# Reviewing a nanobody interface on a DUF4258 protein

A phenylalanine on a short helix is the landmark of this site, with a lysine, an aspartate and a glycine-leucine loop just after it. The target is a DUF4258 domain-containing protein from Chloroflexota, and the sequence shown may be one domain of it.

Target sequence: MGKVISFDESGKFDIYTLRTDVASGKRPLRVTSHAQVEAFKDGLLLADLHYVFEYGEVIEVYPDDQRGLLYSMLPEHNLPAHIVVEDTPREGIIVTAYIPDKGQWTANVRRKGSKGKKR

Starting nanobody: QVQLQESGGGLVQAGGSLRLSCAASGRTSSIFTTGWFRQAPGKEREFVAAISLIGGRTNYADSVKGRFTISRDNAKNTVYLQMNSLKPEDTAVYYCAALSRAGSGFREIYWGQGTQVTVSS

Predicted starting complex, target first:
């Protein structure tokens, strides 16, 4: 049911290049303090965030911020997870993370009443 | 309303050990997870370790796995962080954080004031 909302609208968020650079060591992947606190609030491990980075589907793109929202089910926990990733020349950044709330998301991928991203 | 008080920080030589304590008071029955974060000068606050009230599930940052152990004494409403094989890069202010379920059902986070840990080479 989930789909990438719009990839071409940004032209500035390329998850495949970012993943390749992180895997090869060309760019590090950093988890912000905010993302770590949000993960803590939802019981997500840092390894869960890395899992969503590596295997998640891009479901929204935020062109003004060079960011994308990634979704995956976490197989070891059977839980959905979202992360927001920022793509910069020097690094990838996980800027927030959470378990999608059913009050705000349909099927974990479609934002209800969408007016923009929510963090 | 939850209050957290850290203790056990101090100065220690590299390779040494310290045990931090986080004593909770107030509405402690609403706490379901307690953890530790740390902040070194010039760096962002980062996650260290957490323990769930139910089941005792623990998780750790990669940088401390095998060296730090989080544990809980429910009778004392206290969570401990045993820090072994300390390194200069562990130098930071350590903050206790508690997750509580608010009356509305949402999760709230409470922070302690922090305790300084300094590891000399």
């Amino acid at each position: 049911m989930g789909k990438v909302i719009s990839f071409d609208e940004s032209g500035k968020f390329d998850i495949y290049t970012l993943r390749t650079d992180v895997a090869s060591g060309k760019r590090p992947l950093r988890v912000t303090s905010h993302a770590q606190v949000e993960a803590f609030k939802d019981g997500l491990l840092l390894a869960d965030l890395h899992y969503v980075f590596e295997y998640g589907e891009v479901i929204e793109v935020y062109p003004d911020d060079q960011r994308g929202l990634l979704y995956s089910m976490l197989p070891e926990h059977n839980l959905p997870a979202h992360i927001v990733v920022e793509d910069t020349p020097r690094e990838g950044i996980i800027v927030t993370a959470y378990i999608p709330d059913k009050g705000q998301w349909t099927a974990n991928v479609r934002r209800k009443g969408s007016k923009g991203k929510k963090r | 309303q939850v209050q957290l008080q850290e203790s056990g920080g101090g100065l220690v030589q590299a390779g040494g050990s310290l045990r931090l304590s986080c004593a909770a008071s107030g509405r402690t029955s609403s706490i379901f997870t307690t953890g530790w974060f740390r902040q070194a000068p010039g760096k962002e606050r980062e996650f260290v370790a957490a323990i769930s009230l139910i089941g005792g599930r623990t998780n750790y940052a990669d940088s401390v796995k095998g060296r730090f152990t989080i544990s809980r004494d429910n009778a004392k409403n206290t969570v401990y962080l045993q820090m072994n094989s300390l390194k200069p890069e562990d130098t930071a202010v350590y903050y206790c954080a508690a997750l509580s379920r608010a009356g509305s059902g949402f999760r709230e986070i409470y922070w302690g004031q922090g305790t300084q840990v300094t590891v000399s080479s």

Numbering runs sequentially along each chain and follows no antibody scheme. All structures here are computed, and every effect on binding is a judgment from a model's scoring of the interface, with nothing measured.

At the start, target Phe40 is ringed by the binder's Thr33 (CDR1), Phe37 (framework), Ala50 (CDR2), and Ala97, Leu99 and Ile109 (CDR3). Binder framework residues Glu44, Arg45, Phe47 and Trp111 meet the target helix around Ser33, Gln36 and Val37. Each step is compared with the parent sequence, meaning the best design up to that point.

## Step 1: S52K and L99T

S52K with L99T is predicted to boost binding, and the pair enters the parent sequence. In CDR2, Ser52 has no stable contact, whereas the longer Lys52 reaches target Gly43 and Leu45 and hydrogen bonds to the Gly43 backbone. In CDR3, Thr99 gives up leucine's nonpolar contact with target Phe40 for a hydrogen bond to its backbone, while staying against Lys41. Both substitutions bring donors to the target's main chain, and either could account for the gain.

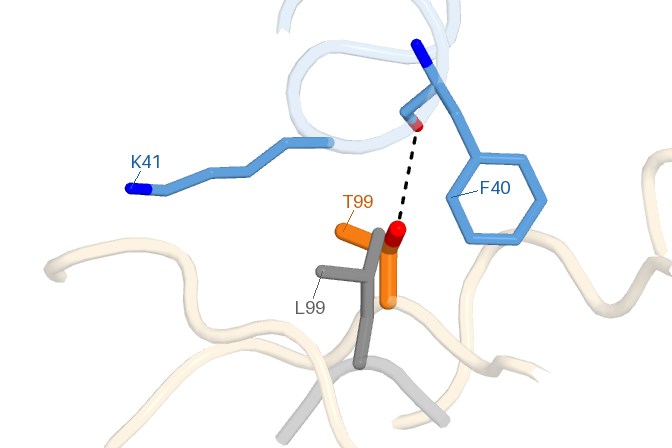
L99T is shown beside target Phe40 and Lys41, with the old side chain gray, the new one orange and target residues blue. Each close-up shows one of several predicted models, with close polar atoms joined by dashes; the discussion ignores those that don't recur across predictions.

## Step 2: G35F and K52H

With G35F and K52H, predicted affinity decreases sharply. The model cannot place this variant reliably, so its contacts are unknown. In the parent sequence, CDR1 Gly35 grazes target Phe40 and may leave no room for another ring. Histidine is also shorter than Lys52 and might fall short of the target's Gly43 backbone.

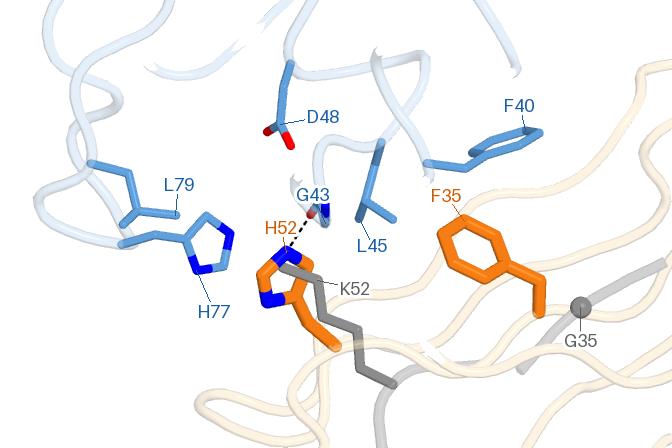
K52H and G35F are shown with target Phe40, Gly43, Leu45 and His77.

## Step 3: T33A, T99K and S104G

The combination of T33A, T99K and S104G is far inferior by the score. No trustworthy complex emerges. Alanine trims a side chain that rests on target Phe40, and lysine replaces the hydrogen-bonding Thr99 with a positive charge near target Lys41. Either could be costly, while CDR3 Ser104 has no lasting contact to lose.

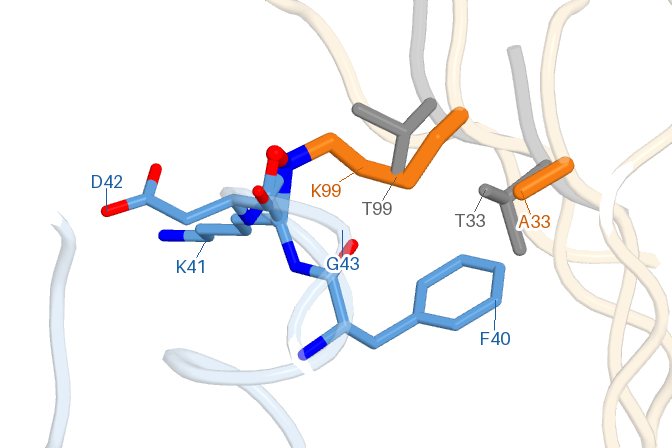
T99K and T33A are shown with target Phe40, Lys41, Asp42 and Gly43.

## Step 4: T33Y and I109L

Predicted affinity increases with T33Y and I109L, and both are carried forward. Tyr33 keeps threonine's contact with target Phe40 and extends to Gly43, where the absence of a side chain may let a flat ring lie close. Leu109 touches Phe40 as isoleucine did. Elsewhere, binder Asn59 gains a hydrogen bond to the target's Leu46 backbone, and binder Arg107 loses one to the Asp42 backbone. Tyrosine's wider coverage is a plausible cause, though it is not tested alone.

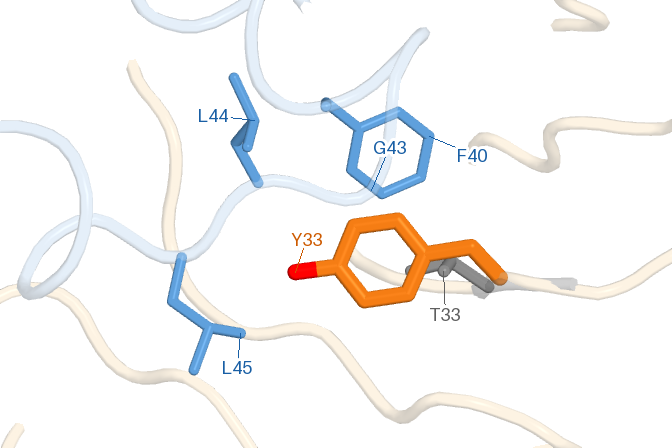
T33Y is shown with target Phe40, Gly43, Leu44 and Leu45.

## Step 5: F32L and A50P

F32L and A50P together are expected to hurt. CDR1 Phe32 only brushes target Lys41, and leucine makes no stable contact. Pro50 loses alanine's contact with target Phe40, and binder Lys52 and Asn59 lose their bonds to the target backbone. Proline may distort the strand leading into CDR2. New links from binder Arg57 to target Asp48 and His77 do not make up the difference.

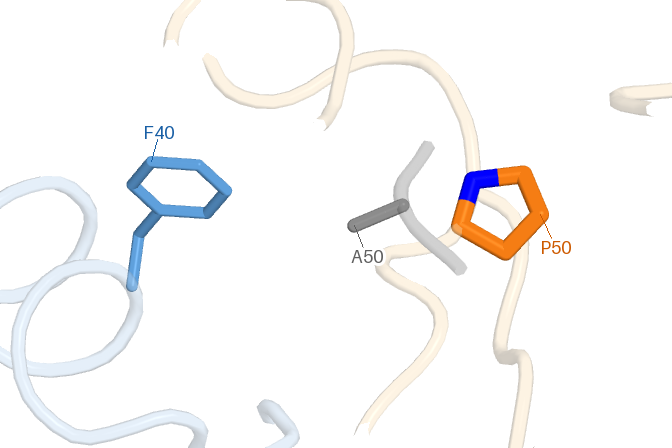
A50P is shown next to target Phe40.

## Step 6: Y33M, G35L and N59G

Y33M, G35L and N59G are predicted to diminish binding greatly. Met33 adds target Leu45 to the contacts tyrosine makes, and Leu35 presses on Phe40. However, CDR2 Gly59 abandons target Leu45 and the Leu46 backbone, while binder Phe37 and Glu44 lose contacts along the target helix. Extra bulk at position 35 may lever the framework away.

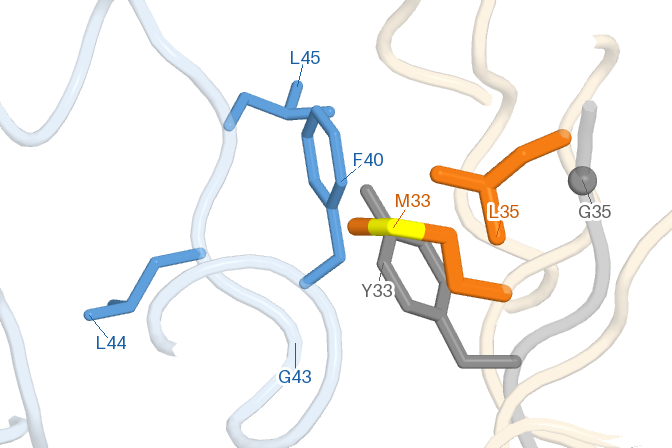
Y33M and G35L are shown with target Phe40, Gly43, Leu44 and Leu45.

## Step 7: F32G and Y33I

The variant carrying F32G and Y33I is inferior by the score. Gly32 lacks phenylalanine's marginal contact with target Lys41. Ile33 still meets target Phe40 but no longer Gly43, and binder Phe47 slips off Phe40. Less coverage of the site may be responsible, as may a more flexible CDR1.

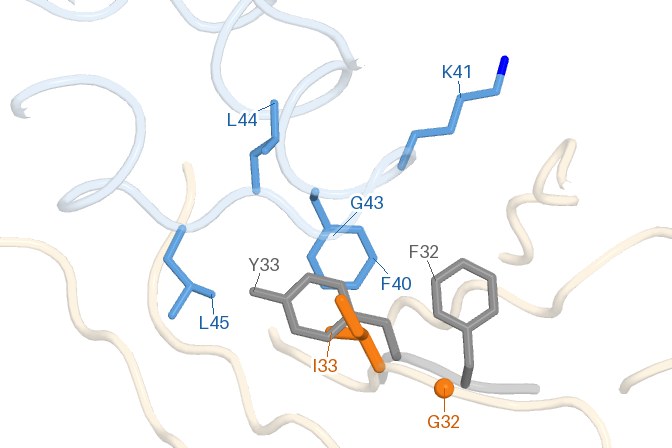
Y33I and F32G are shown with target Phe40, Lys41 and Gly43.

## Step 8: F32Y, Y33V and L109I

Predicted affinity decreases with F32Y, Y33V and L109I. Tyr32 finds no steady partner, and Val33 touches target Phe40 without reaching Gly43. Ile109 adds a contact with target Lys41, but binder Lys52, Asn59 and Thr99 all lose their hydrogen bonds to the target backbone. This suggests that the polar contacts depend on how the neighboring side chains seat the binder.

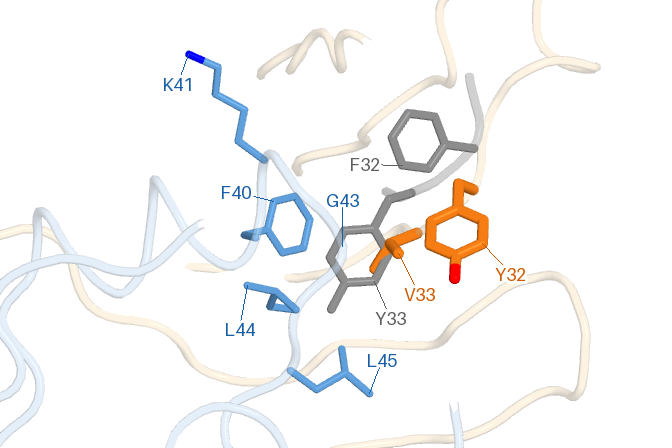
Y33V and F32Y are shown with target Phe40, Lys41 and Gly43.

## Step 9: K52Q, N59I and R107Y

K52Q, N59I and R107Y are expected to hurt badly. Gln52 and Ile59 both lie against target Leu45, but the bonds to the Gly43 and Leu46 backbone disappear. In CDR3, Arg107 contacts target Lys41 and forms a salt bridge with Asp42, whereas Tyr107 merely leans on Asp42. Each substitution trades a polar interaction for simple packing, which probably suits this stretch poorly.

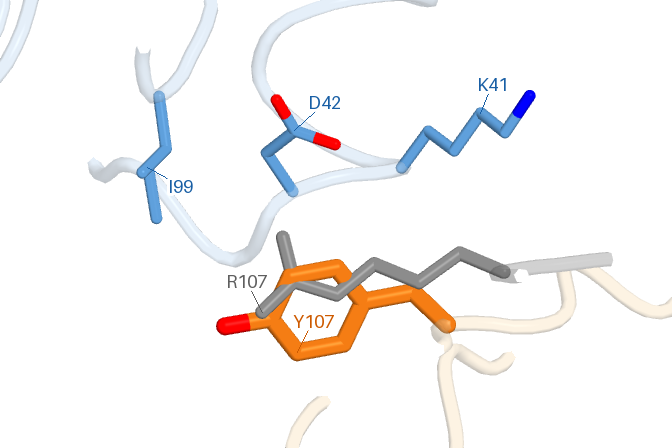
R107Y is shown with the target's Lys41, Asp42 and Ile99.

## Step 10: A97L and A98R

Introducing A97L and A98R at the base of CDR3 gives a design that is far inferior by the score. Leu97 contacts target Phe40 as alanine does, and position 98 remains peripheral. Binder Tyr33 gains a bond to the target's Gly43 backbone as Lys52 loses its own, and binder Phe47 and Arg57 leave target Phe40 and Leu45, respectively. Crowding may shift the fit, though the contacts do not fully explain so large a drop.

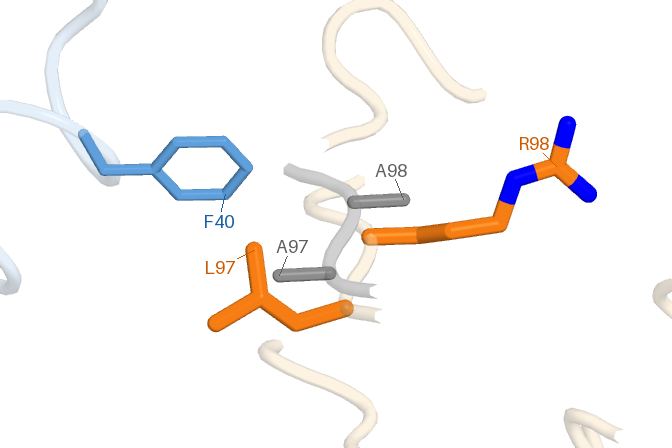
A97L and A98R are shown beside target Phe40.

## Step 11: T34V, G103S and R107N

T34V, G103S and R107N are expected to help, and all three join the parent sequence. Asn107 replaces arginine's salt bridge with a hydrogen bond to target Asp42, bonds to the Lys41 backbone and stays against Lys41. A compact, neutral amide may suit these adjacent opposite charges. Binder Leu109 gains contact with target Lys41, while binder Phe47 leaves Phe40. Val34 in CDR1 scarcely meets the target and Ser103 in CDR3 has no stable contact, but indirect contributions remain possible.

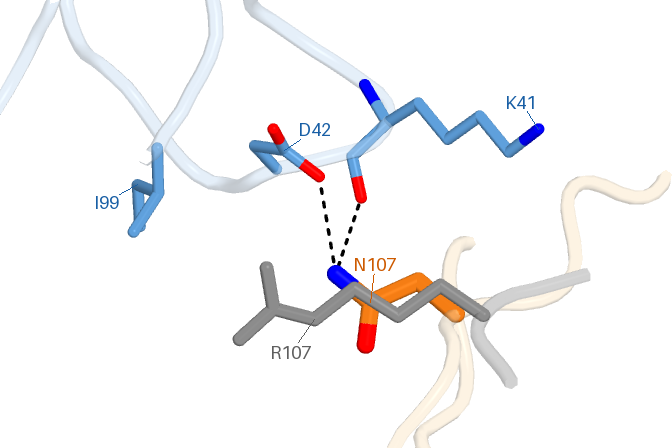
R107N is shown with the target's Lys41, Asp42 and Ile99.

## Step 12: Y33V and G35T

Y33V paired with G35T is predicted to diminish binding severely. The model settles on no dependable arrangement. Valine removes the ring that spans target Phe40 and Gly43, and threonine adds a branched side chain close to Phe40. Val33 is compatible with a modelled complex in step 8, which casts suspicion on Thr35, although the backgrounds differ.

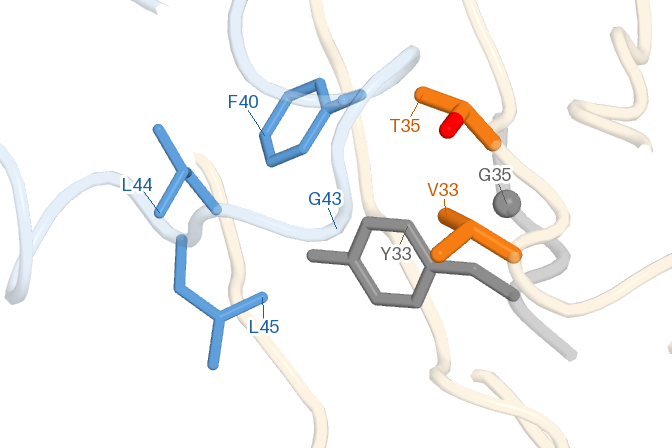
Y33V and G35T are shown with target Phe40, Gly43, Leu44 and Leu45.

## Step 13: K52E and N59Y

Predicted affinity decreases steeply with K52E and N59Y. Glu52 drops out of contact, and its carboxylate cannot donate a hydrogen bond to target Gly43 as lysine does. Tyr59 keeps target Leu45 but loses the Leu46 backbone bond. The losses spread, with binder Phe47 leaving target Leu46 and binder Arg57 losing both Leu45 and its salt bridge to Glu76.

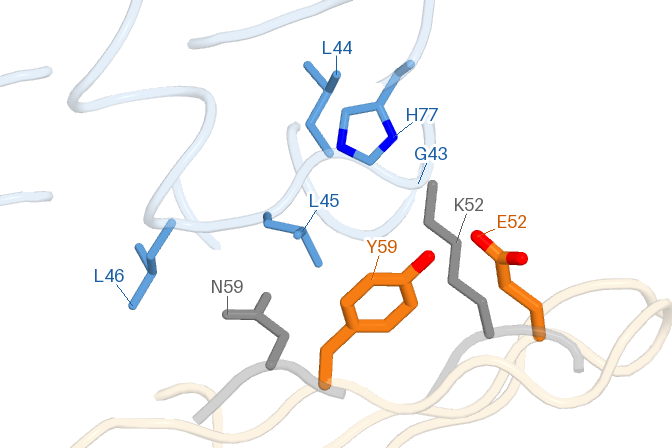
N59Y and K52E are shown with target Gly43, Leu45, Leu46 and His77.

## Step 14: Y33I and T99L

Y33I and T99L are predicted to diminish binding. Here Ile33 touches both target Phe40 and Gly43, so reaching Gly43 is no guarantee. Leu99 stays against target Lys41 but has no hydroxyl for the Phe40 backbone. Binder Ala50 moves from target Phe40 to Leu45, and binder Lys52 switches its bond from Gly43 to His77. The result is consistent with Thr99 helping to hold the binder in register.

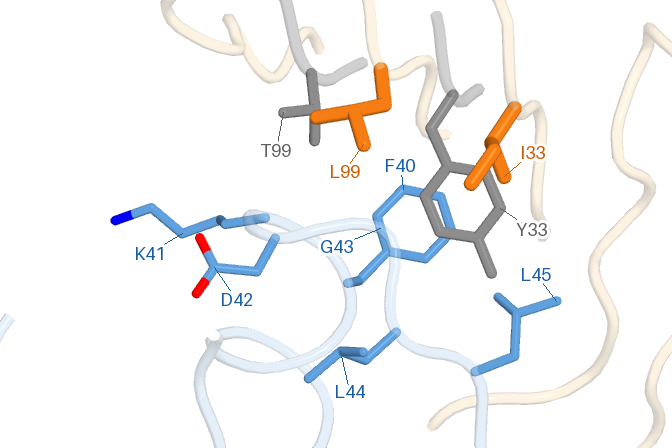
Y33I and T99L are shown with target Phe40, Lys41, Asp42 and Gly43.

## Step 15: A97Q and T99D

A97Q with T99D is expected to hurt considerably. The resulting complex is too uncertain to read. Glutamine puts a longer polar group where Ala97 meets the target's Phe40 ring. Aspartate might seem a match for target Lys41, but it cannot replace threonine as a hydrogen bond donor and may pay a price for burying its charge.

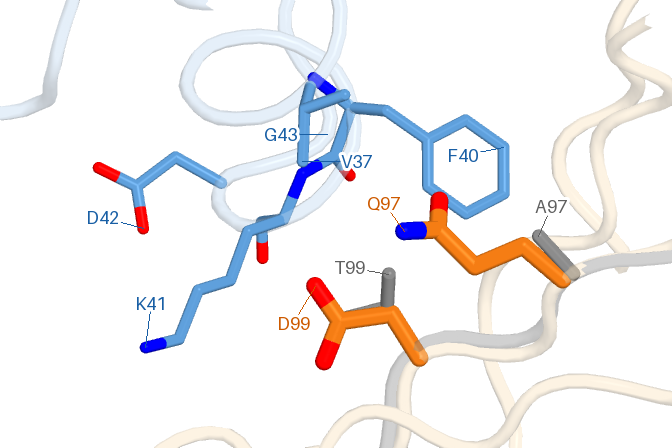
T99D and A97Q are overlaid on the parent's pose, with target Val37, Phe40, Lys41 and Asp42.

## Step 16: Y33W and A98I

By the score, Y33W with A98I is inferior to the parent sequence. Trp33 covers target Phe40 and Gly43 and adds Leu45, while Ile98 stays as marginal as alanine. Binder Asn107 loses its hydrogen bond to target Asp42. That loss may matter, but the contacts do not reveal which substitution causes it.

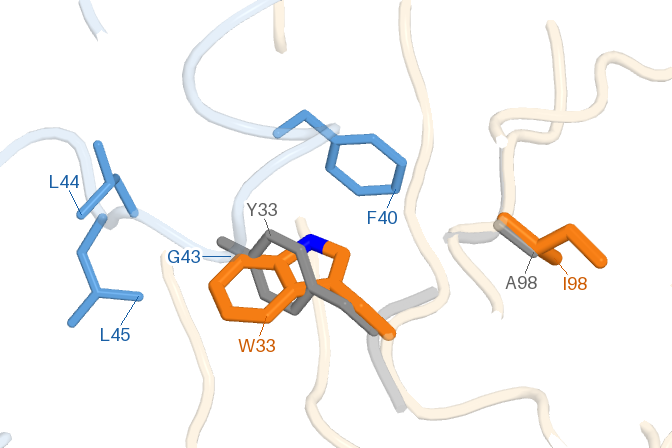
Y33W and A98I are shown with target Phe40, Gly43, Leu44 and Leu45.

## Step 17: Y33T and T99K

Y33T and T99K bring a large decrease in predicted affinity. No credible binding mode is found. The variant gives up the tyrosine ring over target Phe40 and Gly43 and again places lysine near target Lys41. Since Thr33 supports a modelled interface in the starting design, Lys99 is the likelier culprit, in keeping with step 3.

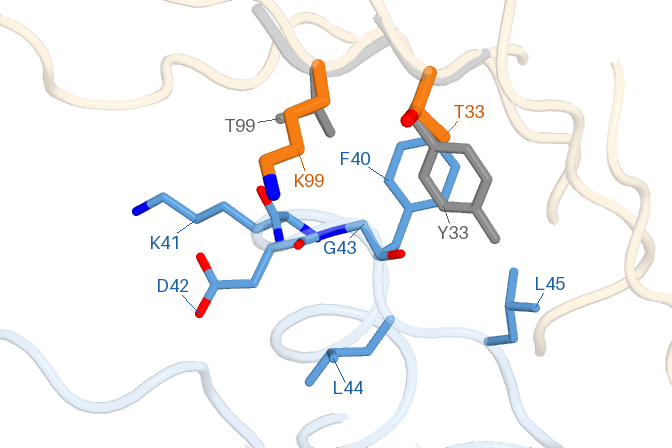
T99K and Y33T are overlaid on the parent's pose, with target Phe40, Lys41, Asp42 and Gly43.

## Step 18: N59Q and L109Y

With N59Q and L109Y, the design is much inferior by the score. Gln59 preserves asparagine's Leu45 contact and Leu46 backbone bond on the target, and adds packing against Leu46. Tyr109 hydrogen bonds to target Lys41 but leaves Phe40. Binder Ala50 also loses Phe40, while binder Thr99 and Asn107 stop resting against Lys41. The pattern points toward tyrosine being too bulky at 109, without clearing Gln59.

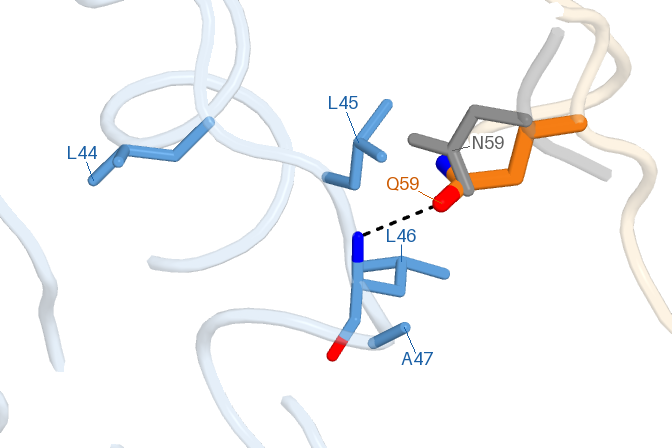
N59Q is shown with target Leu44, Leu45, Leu46 and Ala47.

## The resulting design

The best design is the one from step 11, carrying T33Y, T34V, S52K, L99T, G103S, R107N and I109L. It is far superior to the start by the score, and its interface is predicted with confidence.

Final nanobody: QVQLQESGGGLVQAGGSLRLSCAASGRTSSIFYVGWFRQAPGKEREFVAAIKLIGGRTNYADSVKGRFTISRDNAKNTVYLQMNSLKPEDTAVYYCAATSRASSGFNELYWGQGTQVTVSS

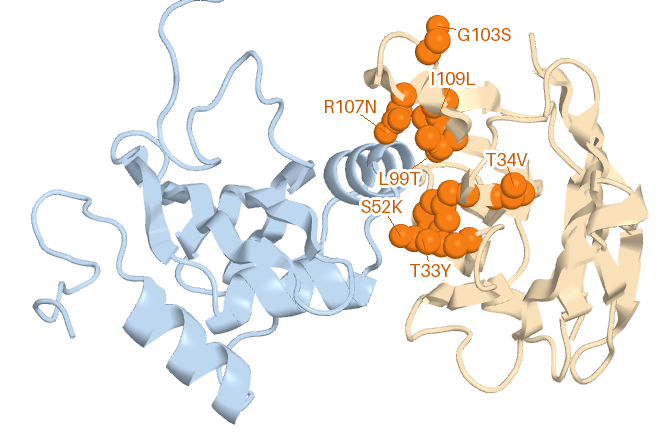
The final complex shows the target in pale blue and the binder in pale orange, with side chains that differ from the start as orange spheres.

## What this target wants from a binder

The predictions favor a close-fitting, mostly nonpolar pocket for target Phe40. The binder builds it from aromatic Tyr33 and Phe37, small Ala50 and Ala97, and aliphatic Leu109, with Gly35 leaving space. Framework residues Glu44, Arg45, Phe47 and Trp111 hold the adjoining helix and are never varied here.

Around that pocket, the predictions favor polar side chains that reach the target backbone: Thr99 to Phe40, Asn107 to Lys41, Lys52 to Gly43 and Asn59 to Leu46. Asn107 also bonds to target Asp42, and binder Arg57 rests on target Leu45 while pairing with Glu76.

The choices to avoid are any side chain at 35, proline at 50, bulk at 97, 98 or 109, charge at 99, and the loss of the donors at 52 and 59. No variant that replaces Tyr33 improves on its parent, whether the substitute is smaller or larger. Because the substitutions always come in groups, these preferences are inferences from combinations, and real binding remains untested.